Reading an antibody interface with a YggT family protein

Target, a YggT family protein from Bacillales (possibly one domain of it): MGSTILQFGQYIFDVYYWLILIAIFGSWFPQFQSSKVGVWVYKLVEPYLNLFRRFIPPLGAIDFSPIIALFAFRFLRGFALEGLRQSLNMIGA

Starting antibody Fv: VH: QVQLQQSGAELVRPGTSVKMSCKAAGYFFLMYDMGWIKQRPGHGLEWIGDINPLYGATNYNEKFKVKATLTADTSSVTAYMQLSSLTSEDSAIYYCTRGYHGIIDYWGQGTLVTVSA VL: DIVMTQSPSSLAMSVGQKVTLSCKSSQSLLNPDFGTSVLAWYQQKPGQSPKMLVYFVNLRYSGVPDRFIGSGSGTDFTLTISSVQAEDLADYFCQQADDDTSTFGAGTKLELK

Here is the predicted structure of the unmutated complex.
């Protein structure tokens, strides 16, 4: 039971990581940005990406904040999954 | 390269409405607010409002809240501003802008609106 | 409503001279989210759209020459052009955006003798 929950958590983080990648690369393609799929991808990742725009203003030709957000996500994933693993161990799962 | 291409000049009569467009290209349209600025000789630059094209949320200058209506169409990557009940005081150049928290790094070429009897 | 007051309204200078443009706000500008004032300077040449020179008081925008120097805090802000060039003939506007609204100064016209 506990390992299934942990695997599901890993899957969710990996799906979101791919959504961030799709948003970053999709930003170079106008047809993606104007599509229903594109709008939904941006709605899903926008809350996370905007956290980094406070510290790295997206001014000029290139917005570097998504790149920093992508690297930060790896650390957040690791920290969150370790916390989940420890919590499951505490309840005997 | 970031591009903001605005619609052409308008010559209109008082009491009518006009709707102008701003087509965006070369950047993350859904992740930046689109702003609108009025420029009239003798009155400098006036901020009209902003729209978030992803959610359609608007923030208006109180002075323009009744005068202007901001919309965005994600399928055409275009923002619109409609000015209603036109008077001679609405004769100006109107810019669309790309910005971050009000700071503007790209400006459209401007749309000249002339209100004439 | 924050009022932005620019001075002088116009200024004529020779090439190579130092120029200081003033922008004063009606209230202190400090945005806690950014730890500075959300204040920008724009240049507008005749027949062109404005262009950003400086943002967050003192950060030069990409491609802006080093001679453009922003400074200030609180209510008093300046744009300094350390050595004016012929291409600097333009109108200069300051802008505040600290309070979810935006207001511009009336502008300073820079002319060369």
């Amino acid at each position: 039971m506990g390992s299934t929950i942990l695997q599901f958590g890993q899957y969710i983080f990996d799906v979101y990581y791919w959504l961030i990648l799709i948003a970053i690369f999709g930003s170079w393609f106008p047809q993606f940005q104007s599509s229903k799929v594109g709008v939904w991808v941006y709605k899903l990742v926008e809350p996370y990406l905007n956290l980094f725009r406070r510290f790295i203003p997206p001014l000029g030709a290139i917005d570097f904040s998504p790149i920093i957000a992508l690297f930060a996500f790896r650390f957040l994933r690791g920290f969150a999954l370790e916390g989940l693993r420890q919590s499951l161990n505490m309840i005997g799962a | 390269q970031v591009q903001l291409q605005q619609s052409g000049a308008e010559l209109v009569r008082p009491g009518t409405s006009v709707k102008m467009s701003c087509k965006a290209a070369g950047y993350f349209f859904l992740m930046y607010d689109m702003g609108w600025i009025k420029q009239r000789p003798g009155h400098g630059l006036e901020w009209i409002g902003d729209i978030n094209p992803l959610y359609g949320a608007t923030n208006y200058n109180e002075k323009f809240k009744v005068k202007a209506t901001l919309t965005a169409d994600t399928s055409s990557v275009t923002a619109y501003m409609q000015l209603s009940s036109l008077t001679s005081e609405d004769s100006a150049i109107y810019y669309c802008t790309r910005g971050y928290h009000g700071i503007i790094d790209y400006w459209g070429q401007g749309t000249l609106v002339t209100v004439s009897a | 409503d924050i009022v932005m007051t620019q001075s002088p309204s116009s200024l004529a200078m020779s090439v190579g001279q130092k120029v200081t443009l003033s922008c004063k706000s009606s209230q202190s500008l400090l945005n806690p989210d950014f730890g500075t004032s959300v204040l920008a300077w724009y240049q507008q040449k005749p027949g062109q759209s404005p262009k950003m020179l400086v943002y967050f008081v003192n950060l030069r925008y990409s491609g802006v020459p080093d001679r453009f120097i922003g400074s200030g805090s609180g209510t008093d802000f300046t744009l300094t052009i350390s050595s004016v060039q012929a291409e600097d003939l333009a109108d200069y506007f300051c802008q505040q955006a600290d309070d979810d609204t935006s207001t511009f100064g009336a502008g300073t016209k820079l002319e060369l003798k």

The site includes helical target residues from S27 to R54 and loop residues from P57 to D63. Antibody residues carry the prefix VH or VL, unprefixed residues belong to the target, and numbering is sequential along each chain. All structures and verdicts here come from computation, with no affinity ever measured. Each variant is compared with the parent, the best design so far.

Q: VH D105 touches L59 and hydrogen-bonds to the G60 backbone, VH Y106 rests on G60, and VL F56 grazes P57. What does VH D105V/Y106R with VL F56L do?

A: The combination is predicted to be damaging and is dropped. No reliable pose emerges. Valine cannot make the aspartate's hydrogen bond, which may matter, but any of the three swaps could contribute.

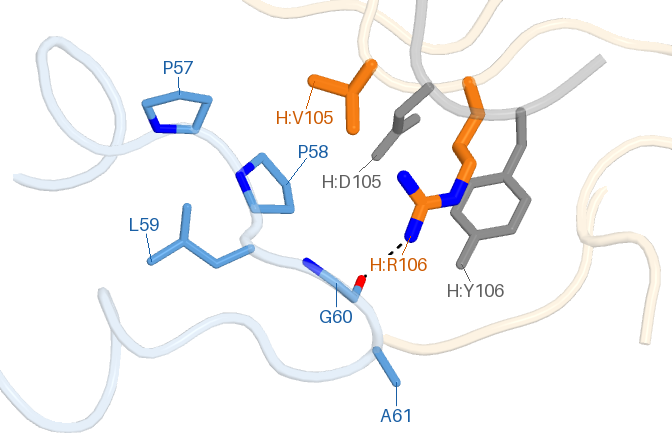
VH D105V/Y106R near target residues P57 to A61, with old side chains gray, new ones orange and the target blue. Dashes in these pictures mark polar contacts in a single prediction; only those that persist from model to model count as bonds in the text.

Q: VL L29, in CDR-L1, has no steady contact with the target. How does VL L29V fare?

A: It is predicted to be tolerated, with no gain, so the parent stays. Valine also makes no steady contact, probably leaving the interface undisturbed.

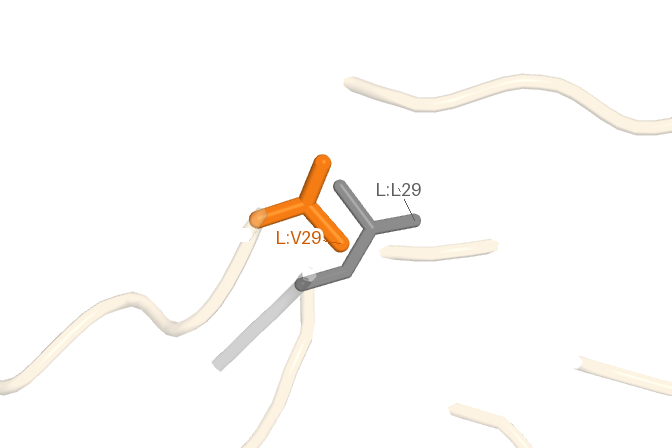
VL L29V, with no target residue close enough to draw.

Q: VH Y32 lies against R53 and P58 and hydrogen-bonds to the P58 backbone, while VL Y61 covers L59 and G60. What follows from VH Y32V with VL Y61L?

A: The pair is predicted to be damaging and is discarded. Its placement on the target is uncertain. Both swaps remove a ring and a hydroxyl beside the target loop, plausibly weakening the hold there.

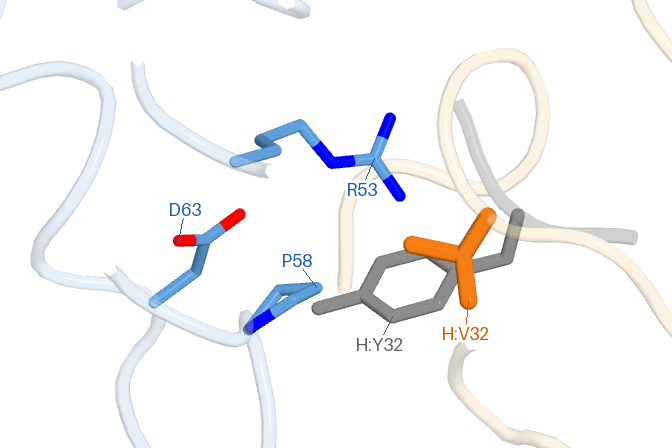
VH Y32V with target R53, P58 and D63.

Q: VH F28 touches S27. In CDR-H2, VH L54 meets Y42, K43 and E46, and VH Y55 meets K43 and hydrogen-bonds to E46. What about VH F28H/L54Y/Y55E?

A: This variant is predicted to be severely damaging, and the parent stands. No dependable pose is found. Glutamate beside E46 would replace a hydrogen bond with repulsion, and tyrosine may crowd the helix, though neither effect is isolated.

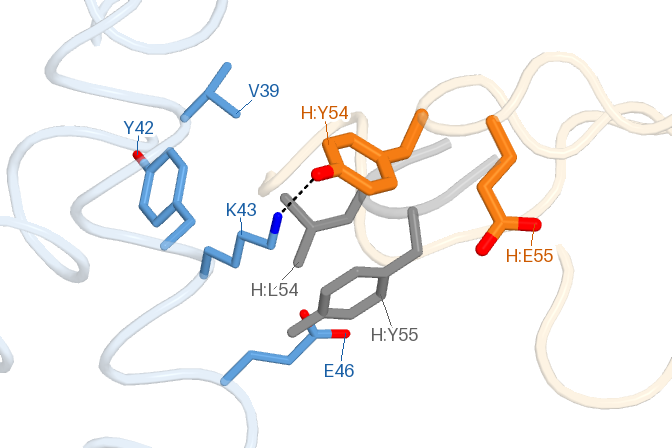
VH L54Y/Y55E with target V39, Y42, K43 and E46.

Q: VH M31 contacts E46, L49 and R53. VH Y100 touches R53, P57 and P58 and hydrogen-bonds to the R53 and R54 backbones, while VL F34 brushes R54. How does VH M31R/Y100F with VL F34Y compare?

A: The set is predicted to be neutral and is not kept. VH R31 forms salt bridges with E46 and D63 but sits near the like-charged R53, and VL Y34 settles against R54. VH F100 lacks the hydroxyl and its hydrogen bonds, and VH Y55 loses its bond to E46. Gains and losses seem to cancel.

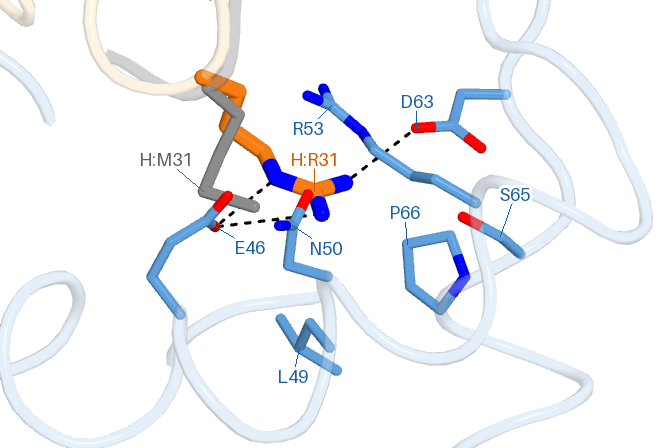
VH M31R with target residues including E46, L49, R53 and D63.

Q: VH Y32 holds R53 and P58, and VL D33 only skims R54. What happens with VH Y32V and VL D33Q?

A: Again the swaps are predicted to be damaging, leave no trustworthy pose and are dropped. Both variants containing VH Y32V lose ground, which suggests that the tyrosine's reach to P58 matters, although that swap is never tested alone.

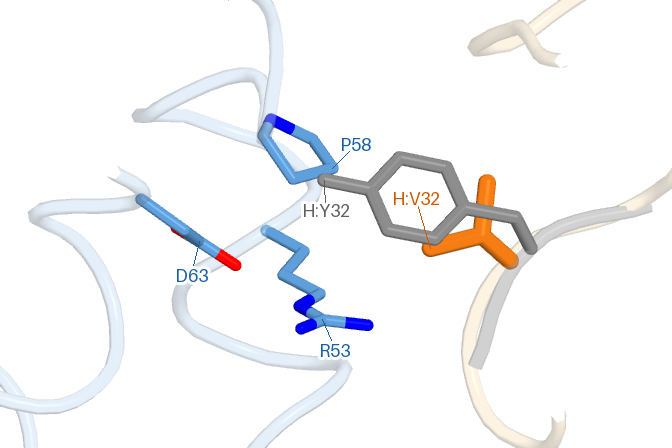
VH Y32V beside target R53, P58 and D63.

Q: VH L30, in CDR-H1, sits against V39 and Y42. What is the effect of VH L30D?

A: This single swap is predicted to be highly damaging and is rejected. The complex has no convincing arrangement. V39 and Y42 offer a hydrophobic surface, where a carboxylate would probably give up water without finding a compensating partner.

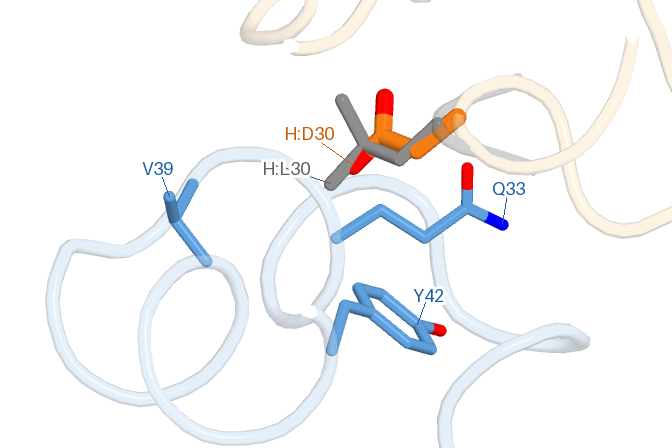
VH L30D with target Q33, V39 and Y42.

Q: VH F28, in the same loop, contacts only S27. What does VH F28L bring?

A: Leucine is predicted to be advantageous, and this variant becomes the parent. VH L28 keeps S27 and adds Q33 and Y42, while VH L30 also gains Q33. The smaller, branched side chain appears to fit among these residues better than a flat ring.

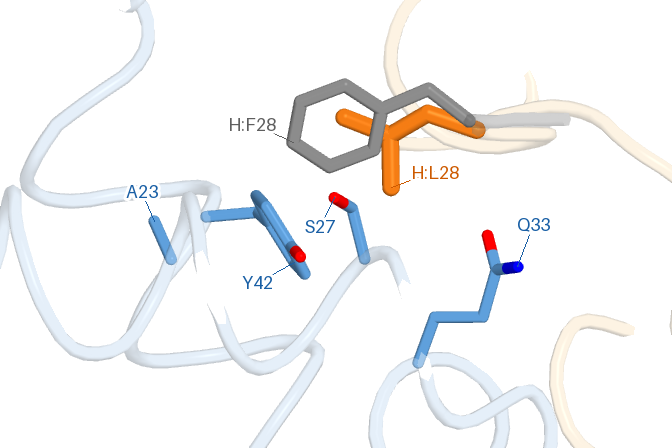
VH F28L with target A23, S27, Q33 and Y42.

Q: VH I103, in CDR-H3, makes no lasting target contact. Where does VH I103L leave the design?

A: About level: the swap is predicted to be tolerated and is not adopted. Leucine reaches L59, while VL F34 and VL F56 close up on R54 and P57. These added contacts bring no clear benefit.

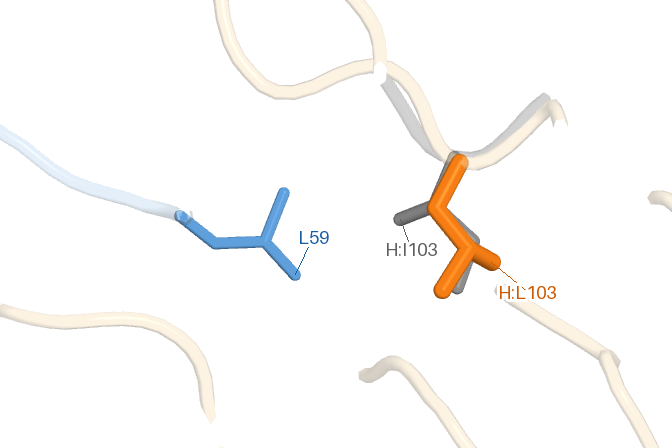
VH I103L with target L59.

Q: VH M31 now spans Y42, E46, L49 and R53, whereas VL V57 has no steady contact. What comes of VH M31A with VL V57I?

A: The variant is predicted to be damaging, so the parent remains. Alanine retains Y42 and a backbone hydrogen bond to R53 but loses the side-chain contacts with E46, L49 and R53. VL I57 stays uninvolved, making lost reach at VH 31 the likelier cause. The long arginine tried there earlier preserved much of that reach.

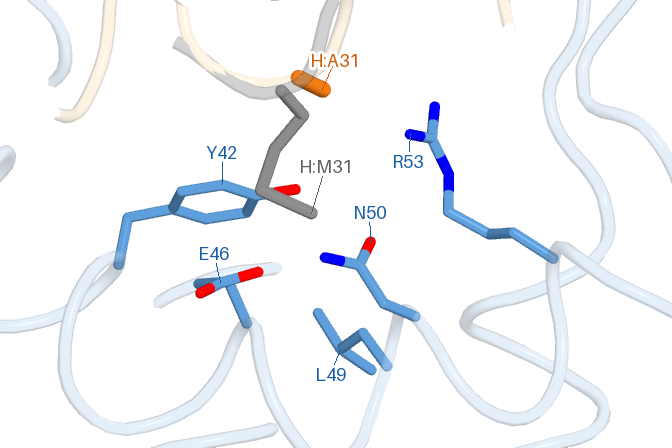
VH M31A with target Y42, E46, L49, N50 and R53.

Q: In CDR-L1, VL L29 is off the interface, and VL D33 and VL F34 each just graze R54. How does VL L29V/D33Y/F34Y fare?

A: Together they are predicted to be advantageous, and all three enter the parent. VL Y33 lies along N50, R53 and R54, hydrogen-bonding to the N50 side chain and the N50 and R54 backbones. VL Y34 meets R54 and P57, and VL V29 still makes no steady contact. VH Y100 trades its bond to the R53 backbone for one to N50, and VH I103 reaches L59. Tyrosine offers both a broad face and a hydroxyl to this polar helix end, so VL Y33 is a plausible main contributor, though it is not isolated.

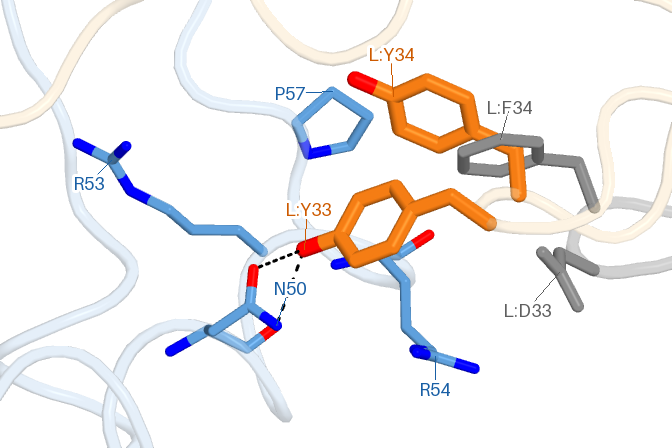
VL D33Y/F34Y with target N50, R53, R54 and P57, the old binder laid onto the new pose.

Q: VH L28 contacts S27, Q33 and Y42, VH Y106 touches G60, and VL Y34 meets R54 and P57. What about VH L28D/Y106F with VL Y34G?

A: These swaps are predicted to be strongly damaging and are discarded. The model cannot place the antibody with confidence. A charge against Y42 and the removal of a whole ring from R54 and P57 are both plausible causes.

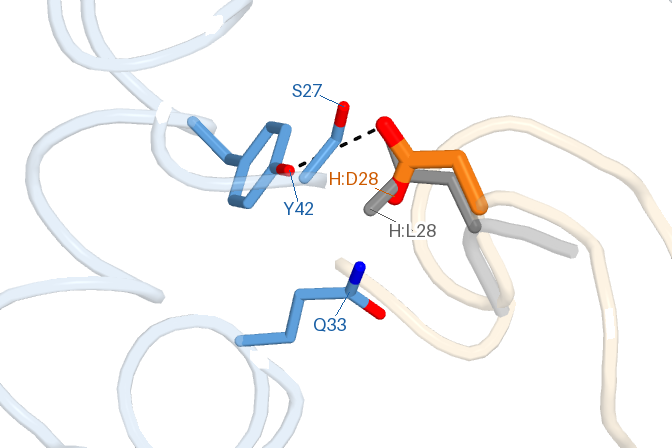
VH L28D with target S27, Q33 and Y42.

Q: VH L28 sits among S27, Q33 and Y42, and VL Y33 contacts N50, R53 and R54 with several hydrogen bonds. What does VH L28M with VL Y33W do?

A: Though chemically conservative, the pair is predicted to be very damaging and is dropped. Methionine keeps S27 and Y42 but exchanges Q33 for P66. Tryptophan touches only R54, with all the tyrosine's hydrogen bonds gone. That loss may dominate, but VH L30 also loses Q33 and VH Y55 loosens against E46.

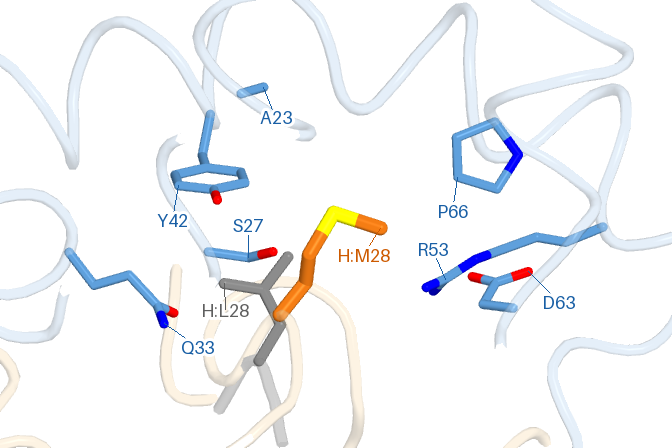
VH L28M with target residues including S27, Q33, Y42 and P66.

Q: VH F29 makes a backbone hydrogen bond to Q33, VH R98 bonds to the G60 backbone, and VH I103 touches L59. What follows from VH F29I/R98Y/I103P?

A: The trio is predicted to be badly damaging, and the parent is retained. No credible pose results. Removing the arginine may release G60, and proline may distort CDR-H3, but the effects cannot be separated.

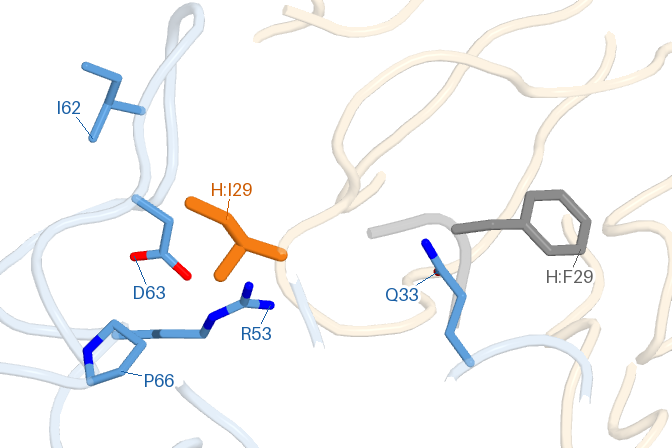
VH F29I with target residues including Q33, I62 and P66, the variant laid onto the earlier design's pose.

Q: Neither VL L30 nor VL P32, both in CDR-L1, contacts the target steadily. How does VL L30I/P32S compare?

A: The pair is predicted to be advantageous and is carried forward. Neither new residue makes a steady contact, so contacts do not explain the gain. One possibility is that the loop presents VL Y33 and VL Y34 more comfortably.

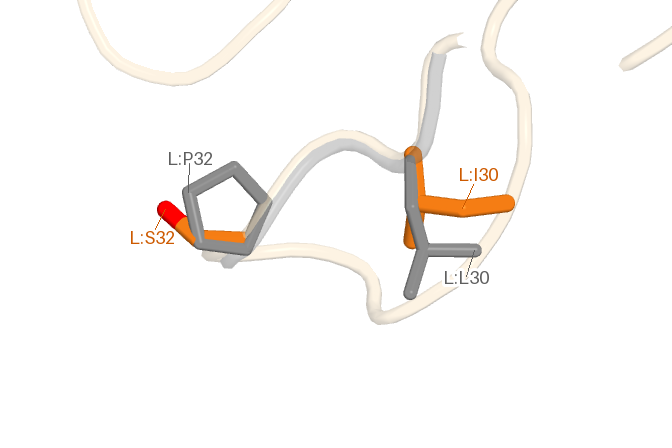
VL L30I/P32S, with no target residue near enough to draw.

Q: The framework residue VL Y55 leans on L59. What is the effect of VL Y55H?

A: Histidine is predicted to be tolerated, and the parent is unchanged. It still touches L59, and VL Y61 gains a hydrogen bond to the G60 backbone. A smaller ring seems sufficient here.

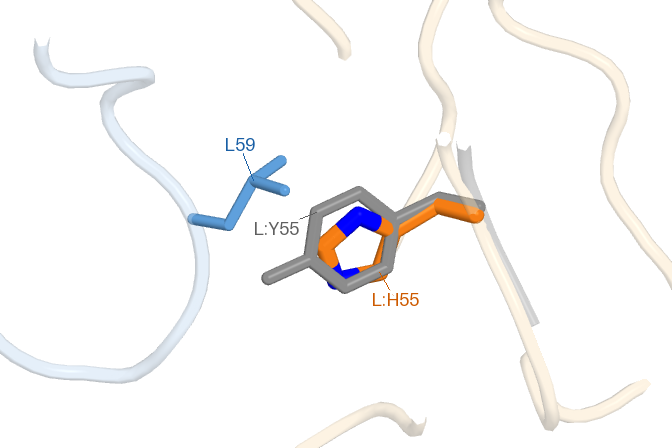
VL Y55H with target L59.

Q: VL Y61, in CDR-L2, now only brushes L59 and G60. What happens with VL Y61P?

A: This swap is predicted to be neutral and is not taken up. Proline makes no steady contact, suggesting that the tyrosine contributes little in this parent.

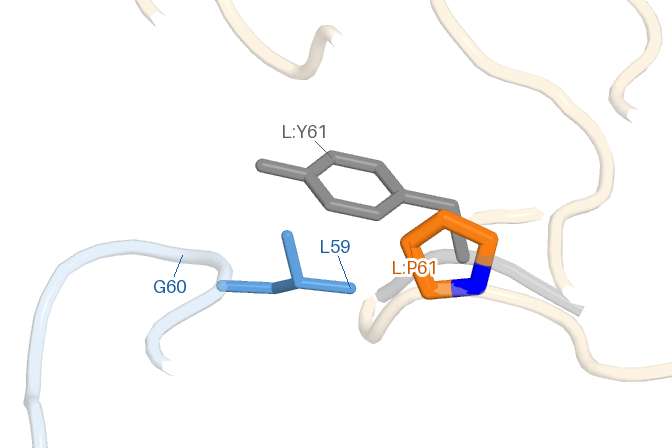
VL Y61P with target L59 and G60.

The best design carries VH F28L and VL L29V/L30I/P32S/D33Y/F34Y. It is predicted to be far better than the start, with moderate confidence in the modelled interface.

Final design: VH: QVQLQQSGAELVRPGTSVKMSCKAAGYLFLMYDMGWIKQRPGHGLEWIGDINPLYGATNYNEKFKVKATLTADTSSVTAYMQLSSLTSEDSAIYYCTRGYHGIIDYWGQGTLVTVSA VL: DIVMTQSPSSLAMSVGQKVTLSCKSSQSVINSYYGTSVLAWYQQKPGQSPKMLVYFVNLRYSGVPDRFIGSGSGTDFTLTISSVQAEDLADYFCQQADDDTSTFGAGTKLELK

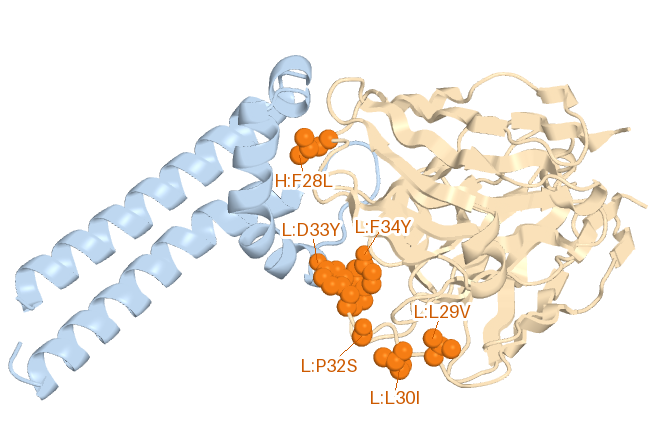
The whole final complex, with the target pale blue, the binder pale orange and side chains that differ from the start as orange spheres.

The predictions favor a binder that covers three areas. Around S27, Q33, V39 and Y42, they favor branched hydrophobic side chains, with leucine at VH 28 and VH 30. Along Y42 to R54, they favor a long side chain at VH 31, VH L54 and VH Y55 against K43 and E46, and tyrosines at VL 33 and VL 34 that together supply ring contacts and hydrogen bonds. On the P57 to G60 loop, the best design uses VH Y32, VH R98 and VH D105 to bond to the backbone, with nonpolar contacts around P58 and L59.

VH 103, VL 29, VL 55 and VL 61 accept the single swaps tried. The clearest thing to avoid is an acidic residue against V39 and Y42. Variants with several swaps also caution against glutamate beside E46, short side chains at VH 31 or VH 32, tryptophan at VL 33, and removing the hydrogen bonds to G60.